Our target is a DUF6894 domain-containing protein from Alphaproteobacteria, and its sequence is: MPRFFFDIDDGLRFTFDDDGQALPDRAAARNMAISVLPPLARDVLPDGDRHAVSVVIRNEEGEAIFRAVLELVAEWLD

Our binder is an antibody Fv, with a heavy chain (HC) and a light chain (LC), and it starts as: VH: QVQLVQSGAEVKKPGASVKVSCKAFGYTLNNSVVHWVRQAPGQGLEWVGWILFIIGVKDYAQKFQGRVTMTRDTSISTAYMELSRLRSDDTAVYYCARADLENPFRIIWGQGTMVTVSS VL: DIQMTQSPSSVSASVGDRVTIACRASESVSYRLNWYQQRPGKAPQLLIYAISNLESGVPSRFSGSGSGTDFTLTINSLQPEDFATYYCQQGGFSLLTFGGGTKLEIK

The site on the target combines a helical surface, including M32, V36, P39, L40, R42 and D43, with strand residues F6 and I8. Loops add polar groups such as D10, R13, D19, Q21 and D47.

All the structures and binding effects we discuss are computed, not measured. Binder residues carry HC or LC and are numbered sequentially along each chain; unprefixed residues belong to the target. Each variant is compared with the parent, the best design so far.

## Variant 1: HC I55T and HC D59W

We set HC I55T with HC D59W against the parent, and the prediction comes back worse. In the parent, HC I55 rests against target F6 and M32, while HC D59 forms a salt bridge with R13. The variant cannot be placed reliably, so we can only infer that a smaller, polar threonine and a lost negative charge weaken these contacts.

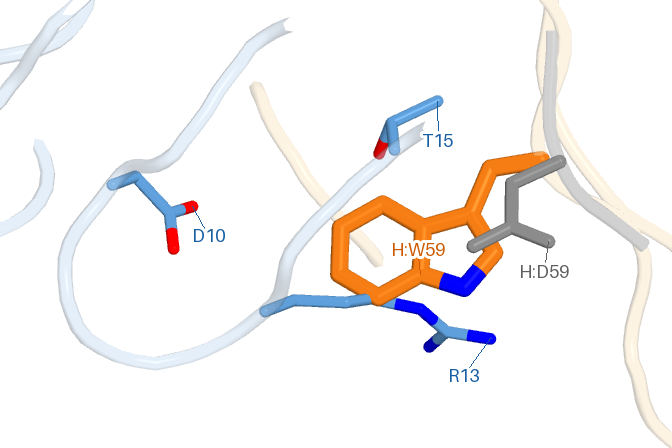
HC D59W is laid onto the parent's pose, with the old side chain gray, the new one orange, and target D10, R13 and T15 blue. Each close-up shows one of several predicted models, with close polar atoms joined by dashes; the text goes by what most predictions agree on, which may be fewer bonds.

## Variant 2: HC I55R and HC K58T

For HC I55R with HC K58T, the computed call is worse. Again we have no dependable structure. Arginine would bring a charge to the hydrophobic patch at target F6 and M32, and threonine cannot keep the salt bridge from HC K58 to D19. Either could hurt.

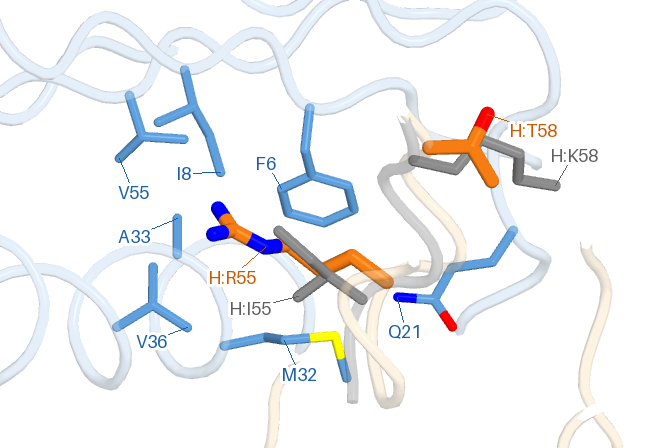
HC I55R and HC K58T are laid onto the parent's pose, with target F6, Q21, M32 and V36.

## Variant 3: HC L52G and HC L101F

With HC L52G and HC L101F, the predicted hold on the target loosens. The parent's leucines lie against target V36 and P39, respectively. Glycine removes one side chain and phenylalanine may overcrowd the other site, though the variant's placement is too uncertain to tell.

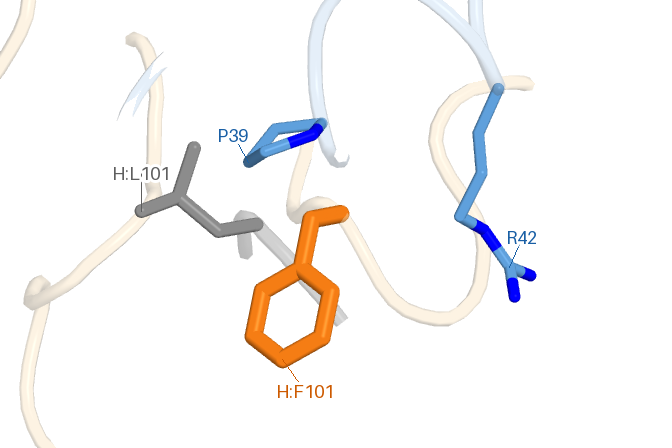
HC L101F is shown with target P39 and R42.

## Variant 4: LC S94D and LC L95F

Built from the parent, the variant with LC S94D and LC L95F is predicted to be the weaker binder. Originally LC S94 only grazes target D10 and D43, and LC L95 grazes R13. An added aspartate might be repelled by those two acids, but no trustworthy structure supports that idea.

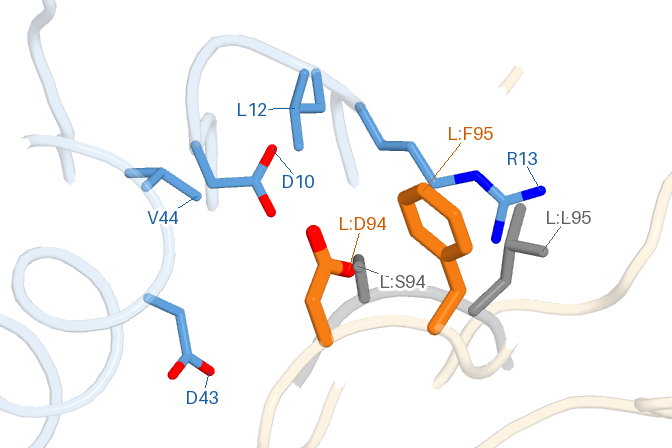
LC S94D and LC L95F are shown with target D10, R13 and D43.

## Variant 5: HC I55L and HC P104L

The form with HC I55L and HC P104L is predicted to grip the target far more tightly. HC L55 keeps target F6 and M32, adds V36, and hydrogen-bonds through its backbone to Q21. Leucine branches farther from the backbone than isoleucine, which may fit this patch better. HC L104 lies against D43, as the proline did, and LC R32 gains a salt bridge to D43. We cannot divide the credit, and both edits enter the new parent.

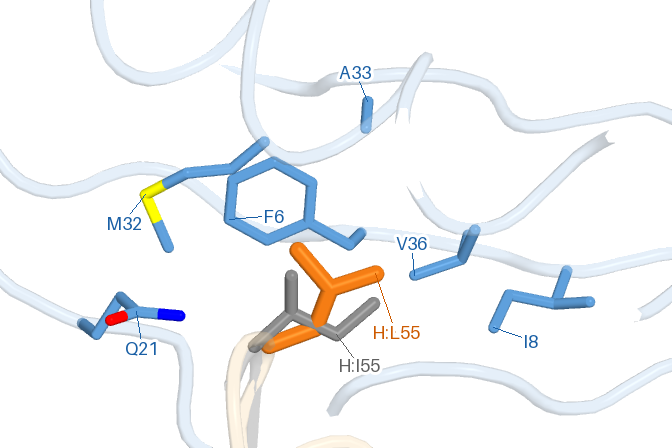
HC I55L is shown with target F6, Q21, M32 and V36.

## Variant 6: HC L52I and HC V57N

Carrying HC L52I and HC V57N, the modelled complex appears far less stable than the parent. HC I52 gives up target V36 and only brushes I8. HC N57 keeps F6 and I8 and hydrogen-bonds to the F6 backbone, but loses T15 and D17. The new bond seems poor compensation for the lost packing.

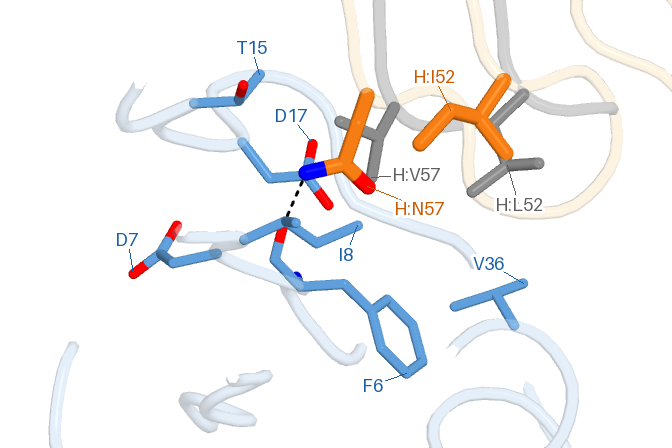
HC V57N and HC L52I are shown with target F6, I8, T15, D17 and V36.

## Variant 7: HC I54W and HC E102W

Set against the parent, HC I54W with HC E102W computes as worse. HC W54 trades a backbone hydrogen bond to target Q21 for contact with M32. Where the glutamate only skimmed R42, HC W102 bonds to it through its backbone and covers P38 and P39. These contacts do not explain the decline.

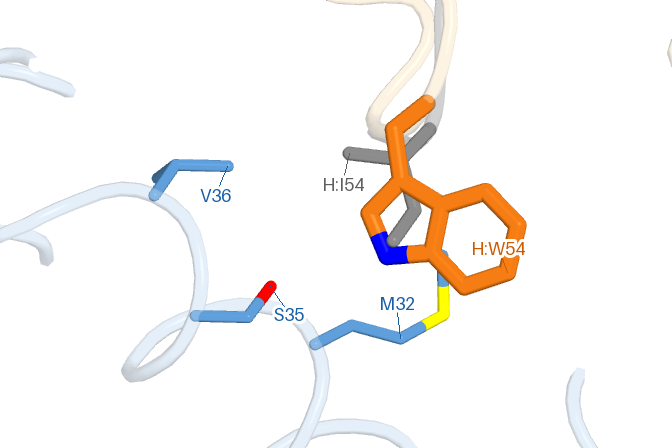
HC I54W is shown with target M32, S35 and V36.

## Variant 8: HC D59N and LC F93W

For HC D59N with LC F93W, the predicted call is better. LC W93 retains target L40 and D43, reaches I8 and D10, and hydrogen-bonds to D10 and, through its backbone, to D43. Tryptophan offers a wider ring and an NH donor, which plausibly suit this partly greasy, partly acidic surface. LC R32 also gains a salt bridge to D47, while HC N59 still touches R13 but loses the charge pairing. Both edits carry forward.

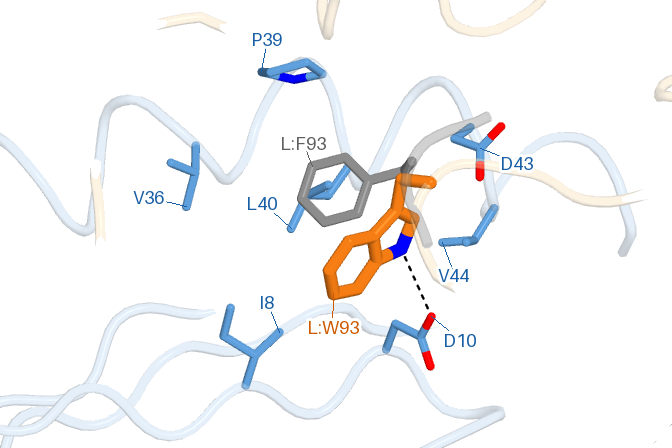
LC F93W is shown with target I8, D10, L40 and D43.

## Variant 9: HC L55I and LC W93F

With HC L55I and LC W93F, the modelled hold loosens greatly. HC I55 still meets target F6, M32 and V36 but loses the bond to Q21. LC F93 keeps only L40, and both of the tryptophan's hydrogen bonds disappear. Each reversal probably contributes.

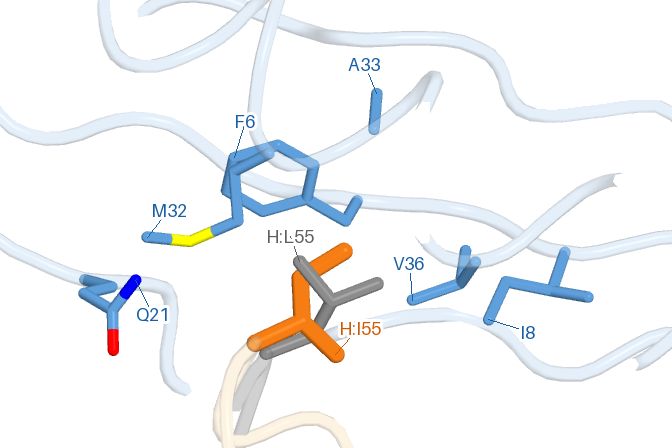
HC L55I is shown with target F6, Q21, M32 and V36.

## Variant 10: HC N59D and LC G92S

We build HC N59D and LC G92S into the parent and get the stronger predicted binder. HC D59 restores the salt bridge to target R13 and also touches T15. LC S92 lightly brushes D10, D43 and V44, where glycine brushed only D43. The recovered charge pair is the likelier explanation, although it is not tested alone. This becomes the parent.

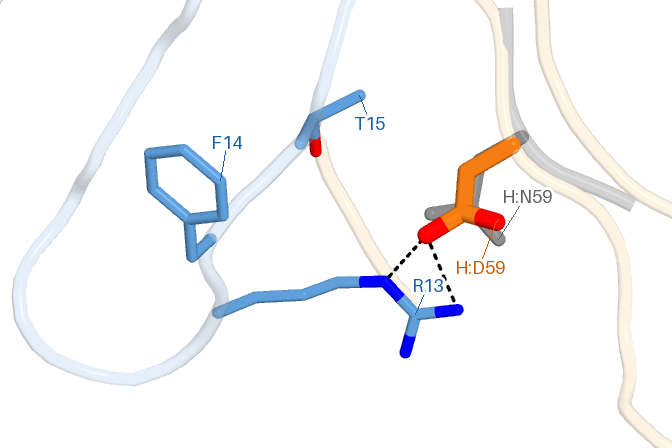
HC N59D is shown with target R13, F14 and T15.

## Variant 11: HC K58Y and HC L104F

The form with HC K58Y and HC L104F is expected to grip less tightly. HC Y58 replaces the salt bridge to target D19 with a hydrogen bond and packing, and HC F104 adds P39 to its D43 contact. Elsewhere, HC L52 leaves V36, and LC Y31 loses its bonds to the R42 and D43 backbone. Perhaps the larger rings shift the fit.

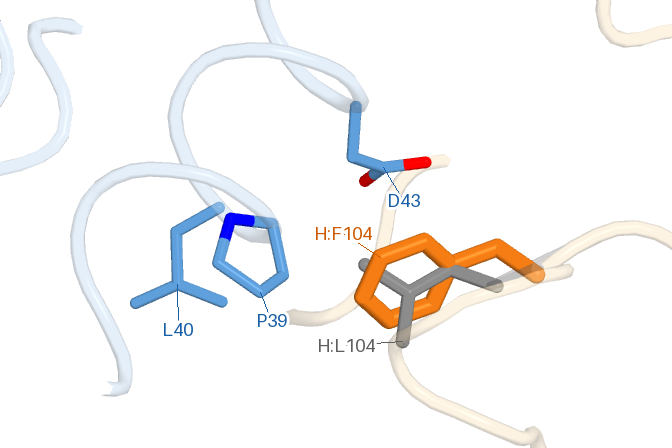
HC L104F is shown with target P39, L40 and D43.

## Variant 12: HC L55I and LC S94V

Carrying HC L55I and LC S94V, the computed complex appears far less stable than the parent. HC I55 loses target V36 and the Q21 bond. LC V94 touches D10 and gains a backbone bond to R13, but lacks the serine hydroxyl that bonded to D10. LC W93 loses its D10 bond too, possibly leaving that acid short of partners.

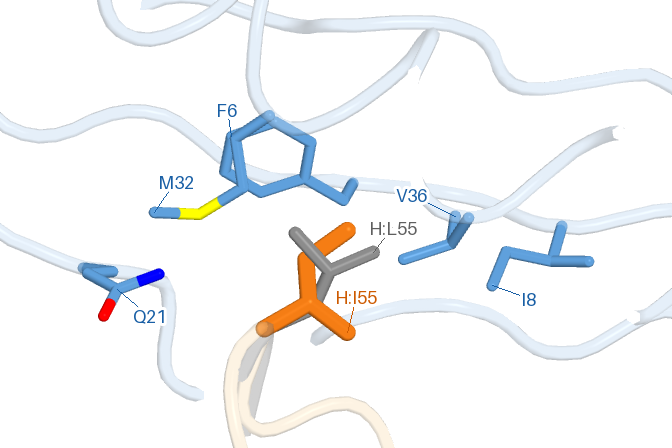
HC L55I is shown with target F6, I8, Q21, M32 and V36.

## Variant 13: LC S30N and LC S92G

Against the parent, LC S30N with LC S92G returns a worse prediction. LC N30 drops the serine's hydrogen bond to target D47 and only skims L45 and P46, while LC G92 keeps just a faint touch on D43. LC W93 also loses D10, and LC Y31 its bond to the D43 backbone, so one or both serines may help position their neighbours. A new contact from HC I54 to M32 apparently cannot compensate.

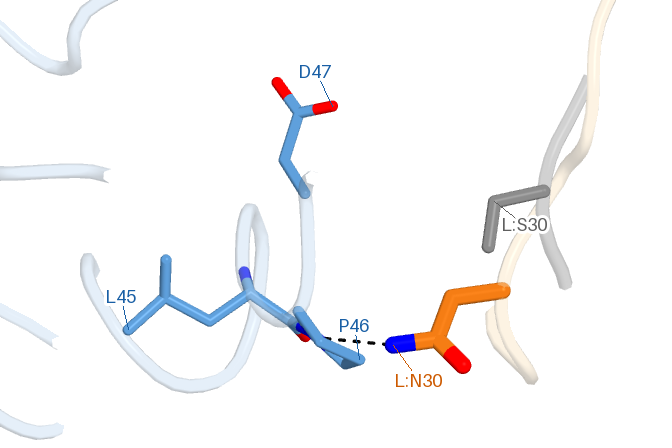
LC S30N is shown with target L45, P46 and D47.

## Variant 14: HC I54V and HC L55I

For HC I54V with HC L55I, the computed call is far worse. HC V54, like the isoleucine before it, hardly meets the target, but HC I55 again loses V36 and the Q21 bond. HC L52 also leaves V36, and HC E102 and LC Y31 lose their bonds to R42. Three large declines now share HC L55I, which implicates it without isolating it.

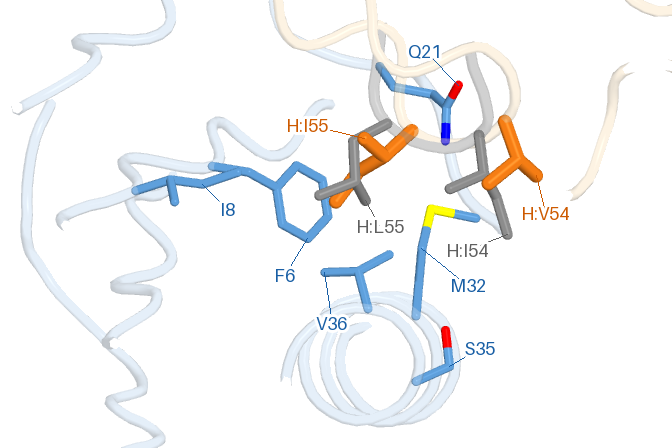
HC L55I and HC I54V are shown with target F6, Q21, M32, S35 and V36.

## Variant 15: LC R32H and LC W93I

With LC R32H and LC W93I, the predicted hold loosens sharply. LC H32 keeps the contacts with target D43 but loses the salt bridge to D47. LC I93 still meets L40 and D43, yet gives up I8, D10 and both hydrogen bonds. LC S92 gains a bond to D43 as LC Y31 loses one, and HC W50 leaves T15. Both replacements probably lack the necessary reach.

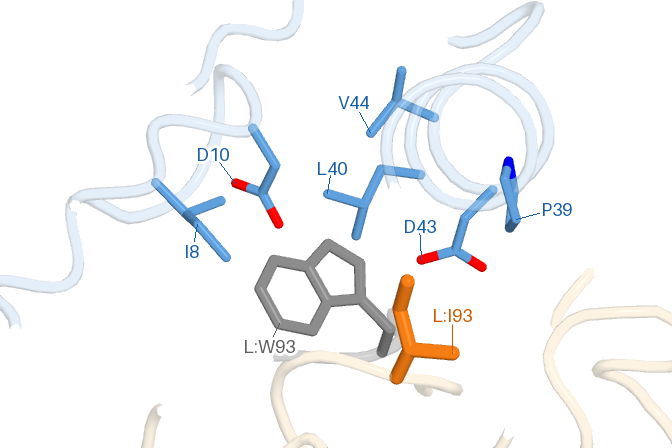
LC W93I is shown with target I8, D10, L40 and D43.

## Variant 16: HC I54V and HC L104Y

Made from the parent, the variant with HC I54V and HC L104Y is modelled as the weaker binder. HC V54 gains a backbone bond to target Q21, and HC Y104 keeps the D43 contact. The cost may be indirect, since HC L52 loses V36 and LC Y31 loses its bond to the R42 backbone.

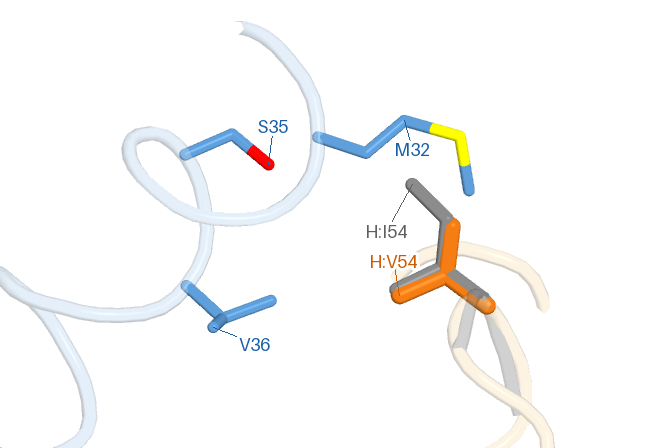
HC I54V is shown with target M32, S35 and V36.

## Variant 17: LC Y31F and LC R32Q

The form with LC Y31F and LC R32Q is predicted to grip less tightly. LC Y31 hydrogen-bonds to the backbone of target R42 and D43 and leans on P46; phenylalanine, lacking the hydroxyl, makes only glancing contact. LC Q32 holds D43 with an extra hydrogen bond but, being neutral, forms no salt bridge to D47. Either loss could matter.

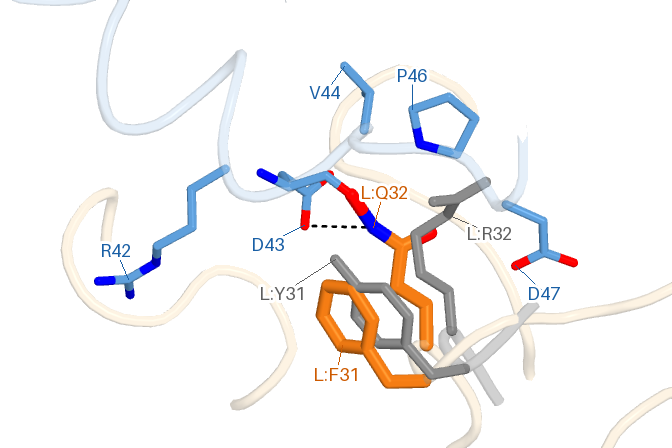
LC R32Q and LC Y31F are shown with target R42, D43, P46 and D47.

## Variant 18: HC E102I and LC Y31V

Carrying HC E102I and LC Y31V, the modelled complex appears less stable than the parent. HC I102 keeps the bond to target R42, which uses the binder's backbone. LC V31 makes no lasting contact, and HC L52 slips off V36. Losing the tyrosine's reach and hydrogen bonds looks like the main cost.

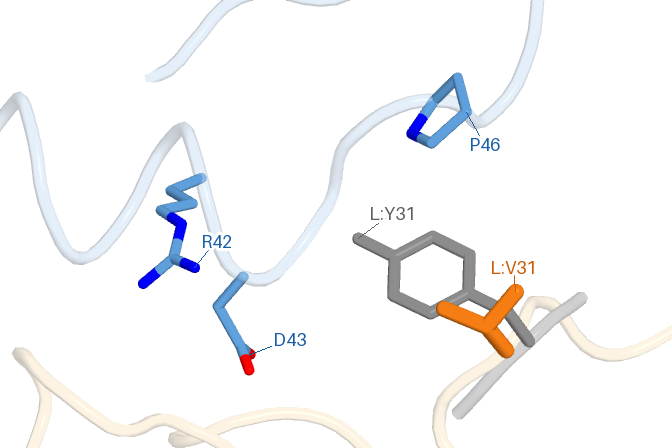
LC Y31V is shown with target R42, D43 and P46.

## The final design and its interface

Our best design is variant 10, predicted to bind far better than the start. It differs by HC I55L, HC P104L, LC G92S and LC F93W, and it reads: VH: QVQLVQSGAEVKKPGASVKVSCKAFGYTLNNSVVHWVRQAPGQGLEWVGWILFILGVKDYAQKFQGRVTMTRDTSISTAYMELSRLRSDDTAVYYCARADLENLFRIIWGQGTMVTVSS VL: DIQMTQSPSSVSASVGDRVTIACRASESVSYRLNWYQQRPGKAPQLLIYAISNLESGVPSRFSGSGSGTDFTLTINSLQPEDFATYYCQQGSWSLLTFGGGTKLEIK

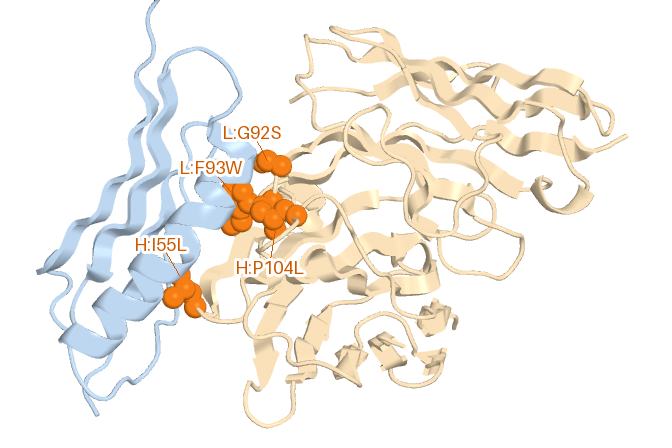
The whole final complex shows the target in pale blue, the binder in pale orange, and side chains that differ from the start as orange spheres.

So what does this target want? Our edits come in pairs, so each preference is an inference. On the hydrophobic patch of F6, I8, M32 and V36, the predictions favor aliphatic side chains of a particular shape: HC L55 above all, supported by HC L52 and HC V57. Across I8, D10, L40 and D43 they favor LC W93, a broad ring that also donates a hydrogen bond.

Around these anchors, they favor complementary charges, with HC K58 facing D19, HC D59 facing R13 and LC R32 facing D47. They also favor hydroxyls: LC Y31 for the R42 and D43 backbone, LC S30 for D47 and LC S94 for D10.

The predictions argue against isoleucine or polar residues in place of HC L55, aromatics in place of HC L104, and smaller replacements for LC W93 or LC Y31. They also caution against adding bulk just to touch more of the target, because a new contact often comes with the loss of an existing one.